Biochemist: The target is acyl carrier protein from Streptomyces: MQDLDDFVFLVSSEIGIPVTRDNVGASFDELPRWDSMLMLALLVMLERETQRRIAVPDALESTSLLDLYELAVAP
The starting nanobody, numbered sequentially along its chain, is: QVQLVESGGGLVRPGGSLRLSCAASGSTSSIYSMGWYRQAPGKQRELVARIIPDDVIYYADSVKGRFTISRDNAKNAVYLQMNSLKPEDTAVYYCNARSKEDRVLHYWGQGTQVTVSS

Predicted complex (target, then binder):
Amino acid sequence: MQDLDDFVFLVSSEIGIPVTRDNVGASFDELPRWDSMLMLALLVMLERETQRRIAVPDALESTSLLDLYELAVAP
Amino acid sequence: QVQLVESGGGLVRPGGSLRLSCAASGSTSSIYSMGWYRQAPGKQRELVARIIPDDVIYYADSVKGRFTISRDNAKNAVYLQMNSLKPEDTAVYYCNARSKEDRVLHYWGQGTQVTVSS
């Protein structure tokens, strides 16, 4: 996973959420087909793609997919 | 610890412009993204614009083409140029920064009021 475009592609293809660069920052409350149960699958995908572990408390404070992307690419 | 101070809010007519500024002070070396949120009365706080690592920029759909976010890394500052303002842009605007230490931390400014009204 090299950039935001890769992220939105992976989320759309593996998690099944119709996300684009235009709506990746939308609140989960406004994101079509989002289900909080998808969080675990998303974190597994991100760990695989970045070789980084994301702390679950940090992920649970996220309000959008963009927040999760920012956790995955944090220095 | 990081402190964020917003400025530049005010009253403006529809179609007008404002420039918001946010200065970060304190332990700023761990800040890796900054952005702007807004909250209108009775509504949830919403993301307006954000700069994330590698200078990737996100804008909410409602502000695209009208608002421009920029960052001055030397000053640890972020700016929001707001053009073609509409009454629905009326809100308190908050600066936000994320830092990475042991965990990711969020820092919030106190907010600056923007009012777009005849």

Structural biologist: Every structure and outcome here is computed, and none comes from measurement.

Biochemist: What does Y58→W/V104→I do to the nanobody?

Structural biologist: Predicted binding is essentially unchanged, so neither mutation is kept. In CDR2, Y58 lies against the target's V24, G25 and L66; tryptophan gives up V24 but hydrogen-bonds to the R21 backbone. In CDR3, I104 retains the target's L71 and also reaches its D58.

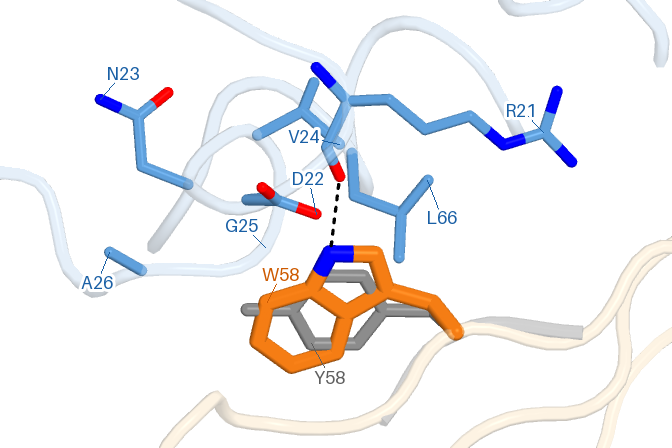
Y58→W near the target's R21, G25 and L66, with the old side chain gray, the new one orange and target residues blue. In every panel, a dashed line is a polar contact in that particular model; the text follows the consensus of the predictions, so the two can differ.

Biochemist: And S33→Y/R98→Y?

Structural biologist: The variant underperforms badly in silico, with no reliable placement on the target. S33 in CDR1 hydrogen-bonds to the target's E70, while R98 in CDR3 forms salt bridges with D67 and E70. Bulky, neutral tyrosines probably suit this acidic helix poorly.

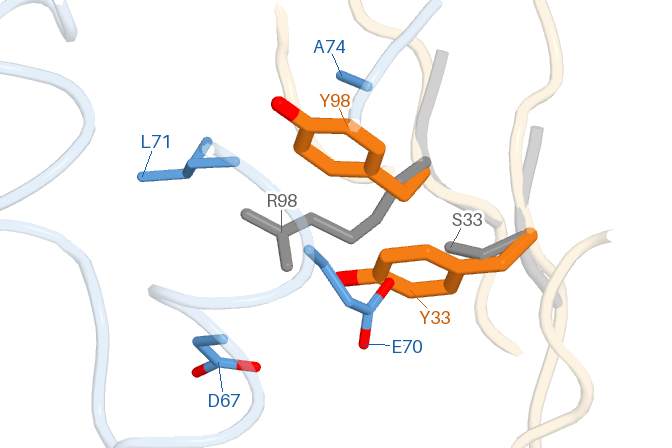
S33→Y/R98→Y overlaid on the parent's pose, beside the target's D67 and E70.

Biochemist: What about Y32→F/Y58→W?

Structural biologist: This pair is predicted to bind more tightly and becomes the parent sequence. F32 in CDR1 keeps the tyrosine's contacts with the target's E70, A74 and P75, so the hydroxyl seems dispensable. W58 hydrogen-bonds to the target backbone at R21 and D22, and CDR3 gains contacts with the target's L71 and D58. Since W58 brought no net gain alongside I104, I can't credit it alone.

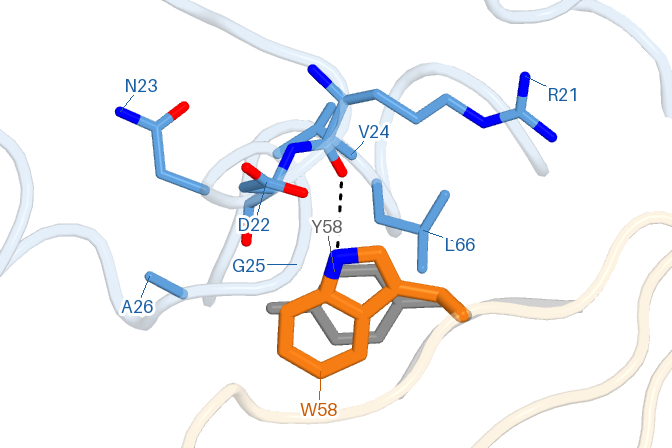
Y58→W beside the target's R21–A26 stretch and L66.

Biochemist: How does R50→F/R103→D fare?

Structural biologist: It is predicted to impair binding severely, and no dependable complex emerges. R50 in CDR2 forms a salt bridge with the target's E70, as R103 in CDR3 does with the target's D58. Phenylalanine cannot supply that charge, and aspartate would likely repel D58.

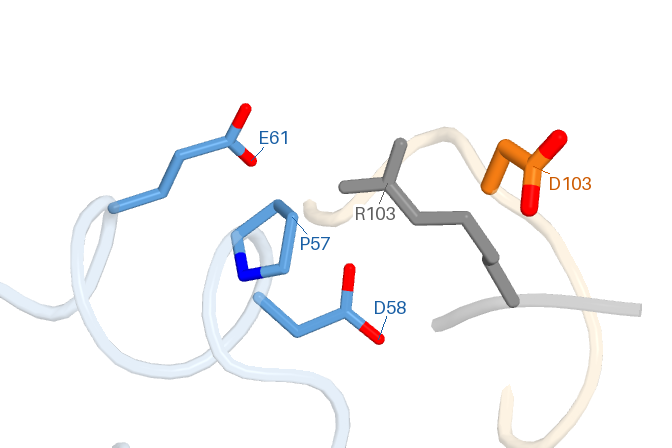
R103→D overlaid on the parent's pose, near the target's P57, D58 and E61.

Biochemist: What happens with F32→L/K100→P?

Structural biologist: The modelled interface deteriorates sharply. L32 still meets the target's E70 and A74 but loses P75. Proline removes a positive CDR3 charge near the target's R52, which should help, yet it only grazes A74, and the nanobody's V104 loses its backbone hydrogen bond to the target's D58. Proline may distort the loop.

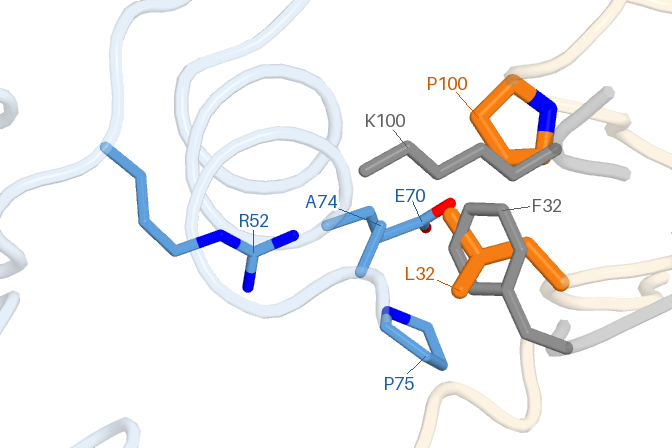
F32→L/K100→P with the target's R52, E70, A74 and P75.

Biochemist: And W58→M/R103→K?

Structural biologist: That variant is predicted to bind far more weakly. M58 touches the target's L4 and L66 but loses G25 and the backbone hydrogen bonds. K103, though still positive, no longer forms the salt bridge with the target's D58. Arginine's longer reach may matter, but either mutation could be responsible.

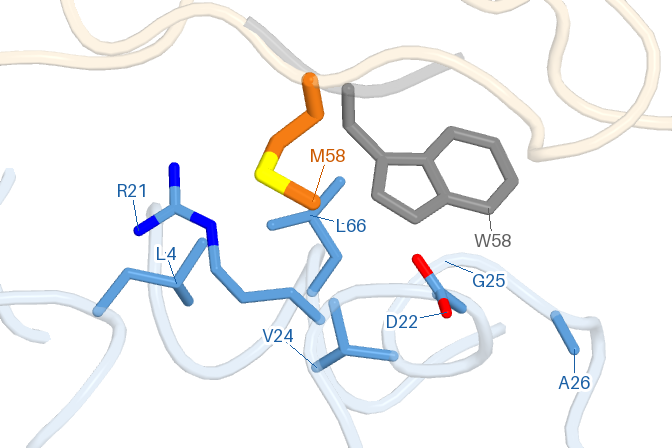
W58→M among the target's L4, R21, D22, G25 and L66.

Biochemist: What comes of F32→Q/W58→T?

Structural biologist: It underperforms by a wide margin in silico, with no trustworthy binding position. The parent's rings cover separate patches of the target, F32 at A74 and P75, W58 at G25 and L66. Smaller polar side chains presumably cannot replace those broad surfaces.

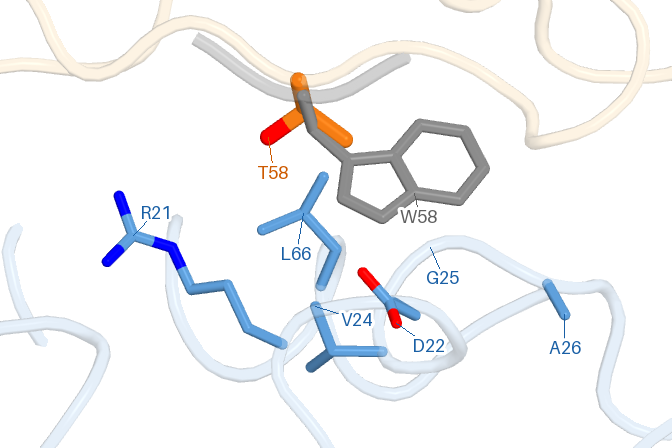
W58→T overlaid on the parent's pose, near the target's R21, G25 and L66.

Biochemist: How about I52→L/H106→W?

Structural biologist: The modelled interface improves, and both mutations enter the parent sequence. In CDR2, L52 keeps the target's Y69 and E70 and adds L66, while neighboring P53 settles against E70, V73 and A74. In CDR3, W106 rests on the target's D67, which histidine only brushed. The nanobody's R98 loses its salt bridge to D67, but fuller packing along the helix seems to outweigh that.

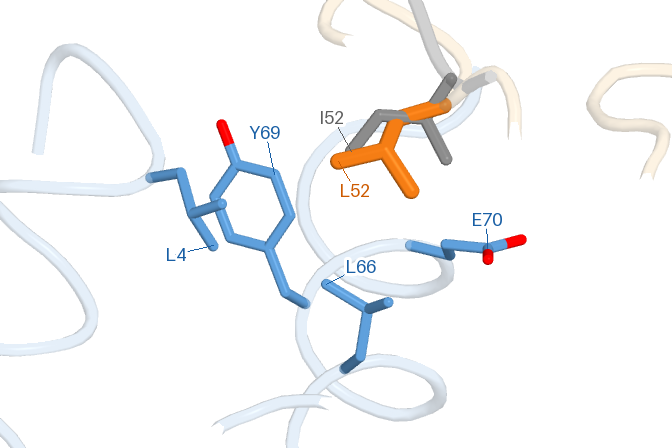
I52→L beside the target's L66, Y69 and E70.

Biochemist: What does L52→S/R98→Y give?

Structural biologist: Predicted binding is drastically impaired, and the placement is uncertain. Serine is probably too small and polar to take over leucine's packing on the target's L66 and Y69. Tyrosine cannot reproduce R98's salt bridge with the target's E70. Both steps containing R98→Y fare badly, though neither isolates it.

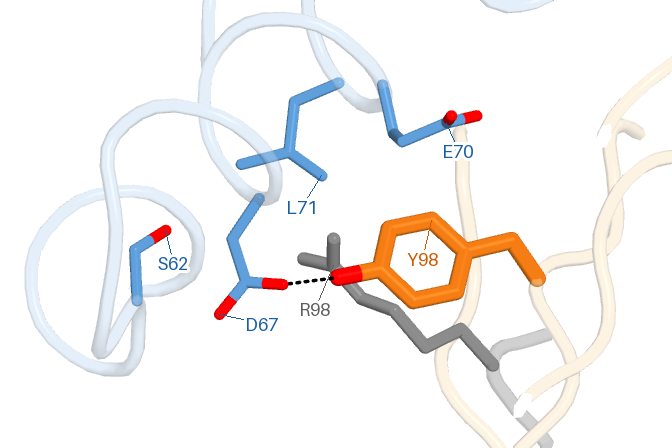
R98→Y with the target's S62, D67, E70 and L71.

Biochemist: And D54→G/I57→L, both in CDR2?

Structural biologist: They perform about like the parent sequence in silico, which stays in place. D54 lies against the target's Y69 and hydrogen-bonds to it, whereas glycine makes no lasting contact. L57, like isoleucine, only skims the target's R21. The D54 interaction therefore looks expendable here.

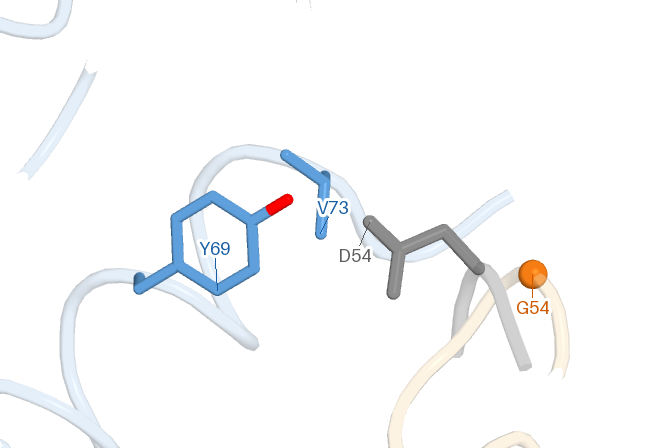
D54→G near the target's Y69 and V73.

Biochemist: What is the effect of S33→G/V56→D?

Structural biologist: The pair outperforms the parent sequence in silico and replaces it. V56 in CDR2 hardly reached the target's L4 and R21; aspartate forms a salt bridge with R21. The nanobody's I57 backbone also hydrogen-bonds to R21, and its R98 to the target's S62. G33 gives up serine's hydrogen bond to the target's E70. The new charge pair is a plausible explanation, although glycine may contribute.

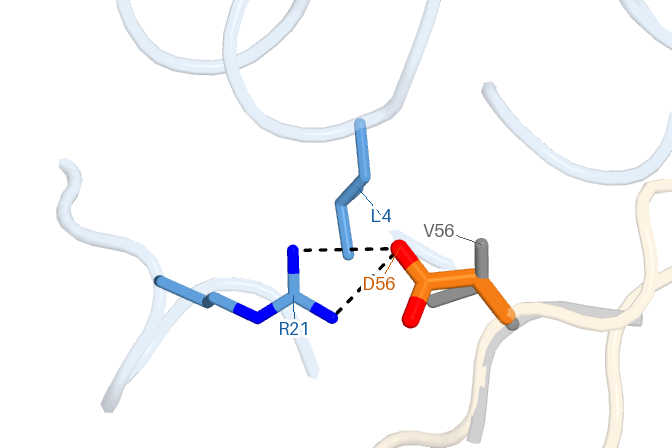
V56→D beside the target's L4 and R21.

Biochemist: What about D56→Y/W106→M?

Structural biologist: It is predicted to bind more weakly. Y56 contacts the target's L4 and hydrogen-bonds to R21, but the salt bridge and the neighboring I57 backbone bond disappear. M106 has no persistent contact where tryptophan lay on the target's D67. The cost could come from either site.

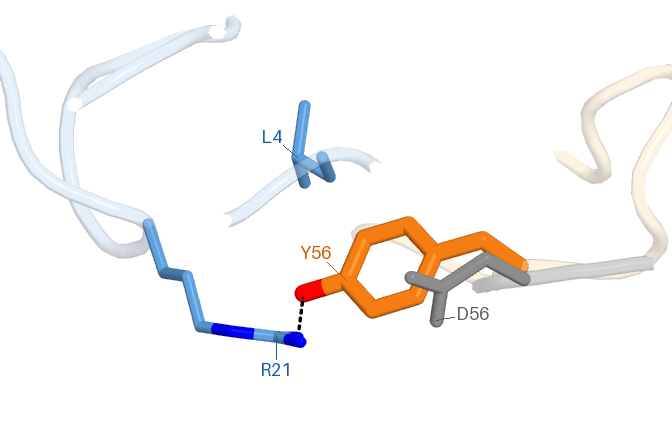
D56→Y with the target's L4 and R21.

Biochemist: And F32→L/R50→G?

Structural biologist: This is predicted to impair binding greatly, leaving no convincing arrangement of the complex. Both F32 and R50 normally press against the target's E70. Glycine removes R50's packing and charge together, while leucine probably covers less of the target's A74–P75 patch than the ring does.

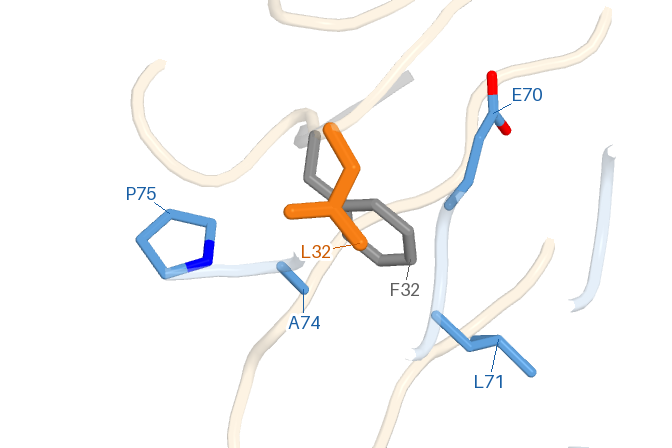
F32→L near the target's E70, A74 and P75.

Biochemist: How does F32→N/D54→W turn out?

Structural biologist: The modelled interface deteriorates markedly. N32 makes only glancing contact with the target's E70, A74 and P75. W54 leaves the target's Y69 and scarcely reaches V73, while the nanobody's R50 and L52 lose packing on the helix. Since glycine was tolerated at 54, I suspect tryptophan's bulk or the missing ring at 32 more than the loss of aspartate.

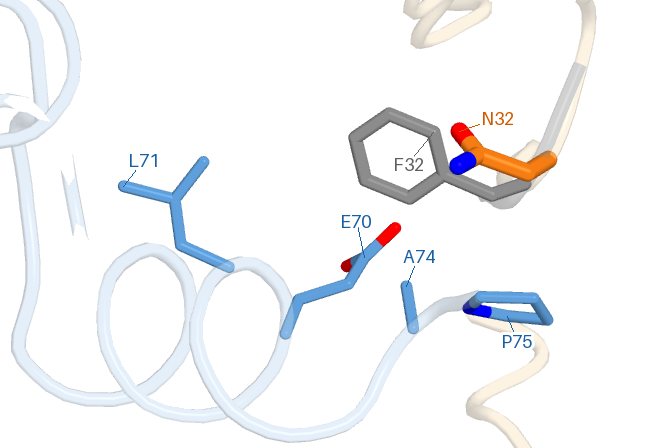
F32→N beside the target's E70, A74 and P75.

Biochemist: What follows from D56→T/W58→Y?

Structural biologist: Predicted binding stays about level, so the parent sequence stands. T56 trades the salt bridge with the target's R21 for contact with L4. Y58 lies on the target's V24, G25 and L66 and hydrogen-bonds to the backbone of D22 and G25. That may compensate, and it suggests the salt bridge is not essential.

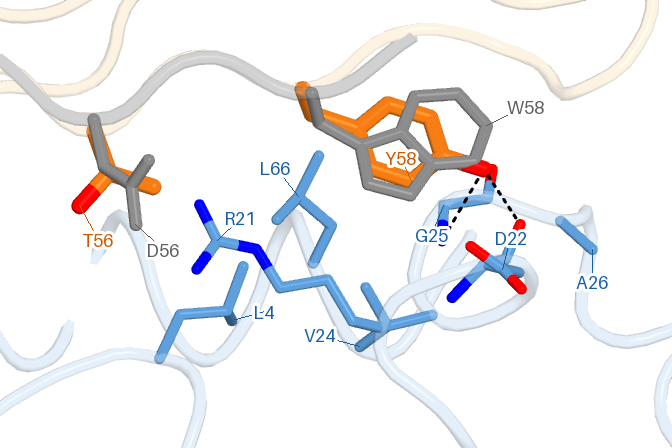
D56→T/W58→Y with the target's L4, R21, D22, G25 and L66.

Biochemist: And P53→V/W58→Y?

Structural biologist: It underperforms in silico. V53 keeps the target's V73 and gains P75 but loses E70 and A74, and the nanobody's D54 no longer packs against Y69. Y58 again covers the target's V24, G25 and L66. Because tyrosine was tolerated in the previous step, valine is the likelier cause, perhaps because proline shapes CDR2.

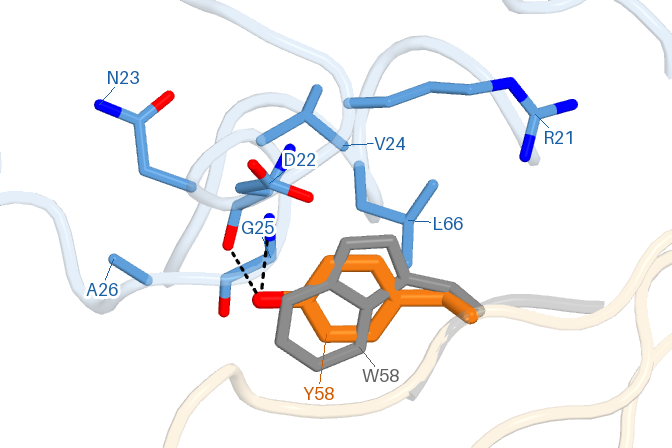
W58→Y beside the target's R21–A26 stretch and L66.

Biochemist: Which design comes out best overall?

Structural biologist: The one carrying Y32→F/S33→G/I52→L/V56→D/Y58→W/H106→W. It far outperforms the starting nanobody in silico, and its interface is modelled with confidence. Its sequence is: QVQLVESGGGLVRPGGSLRLSCAASGSTSSIFGMGWYRQAPGKQRELVARILPDDDIWYADSVKGRFTISRDNAKNAVYLQMNSLKPEDTAVYYCNARSKEDRVLWYWGQGTQVTVSS

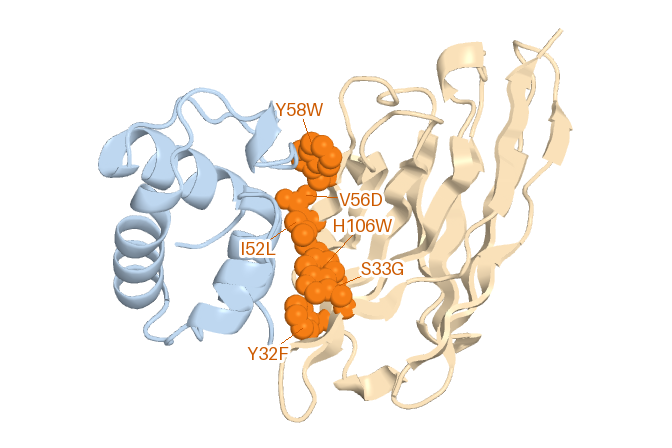
The final complex, with the target pale blue, the nanobody pale orange and side chains that differ from the start as orange spheres.

Biochemist: So what does this target want from a binder?

Structural biologist: The predictions favor nanobody arginines at 50 and 98 pairing with the target's E70, with close packing around them. That means phenylalanine at 32 against the target's A74 and P75, leucine at 52 against L66 and Y69, proline at 53 against V73, and tryptophan at 106 against D67. At the target's R21–G25 stretch, they favor a ring that can hydrogen-bond at nanobody position 58, either tryptophan or tyrosine. Aspartate at 56 suits the target's R21, though threonine is tolerated alongside Y58.

They argue against removing the arginines at 50, 98 or 103, putting non-aromatic residues at 32 or 58, and placing serine at 52, with weaker evidence against bulk at 33 or 54 and proline at 100. The mutations all came in pairs, so each single-position preference remains an inference.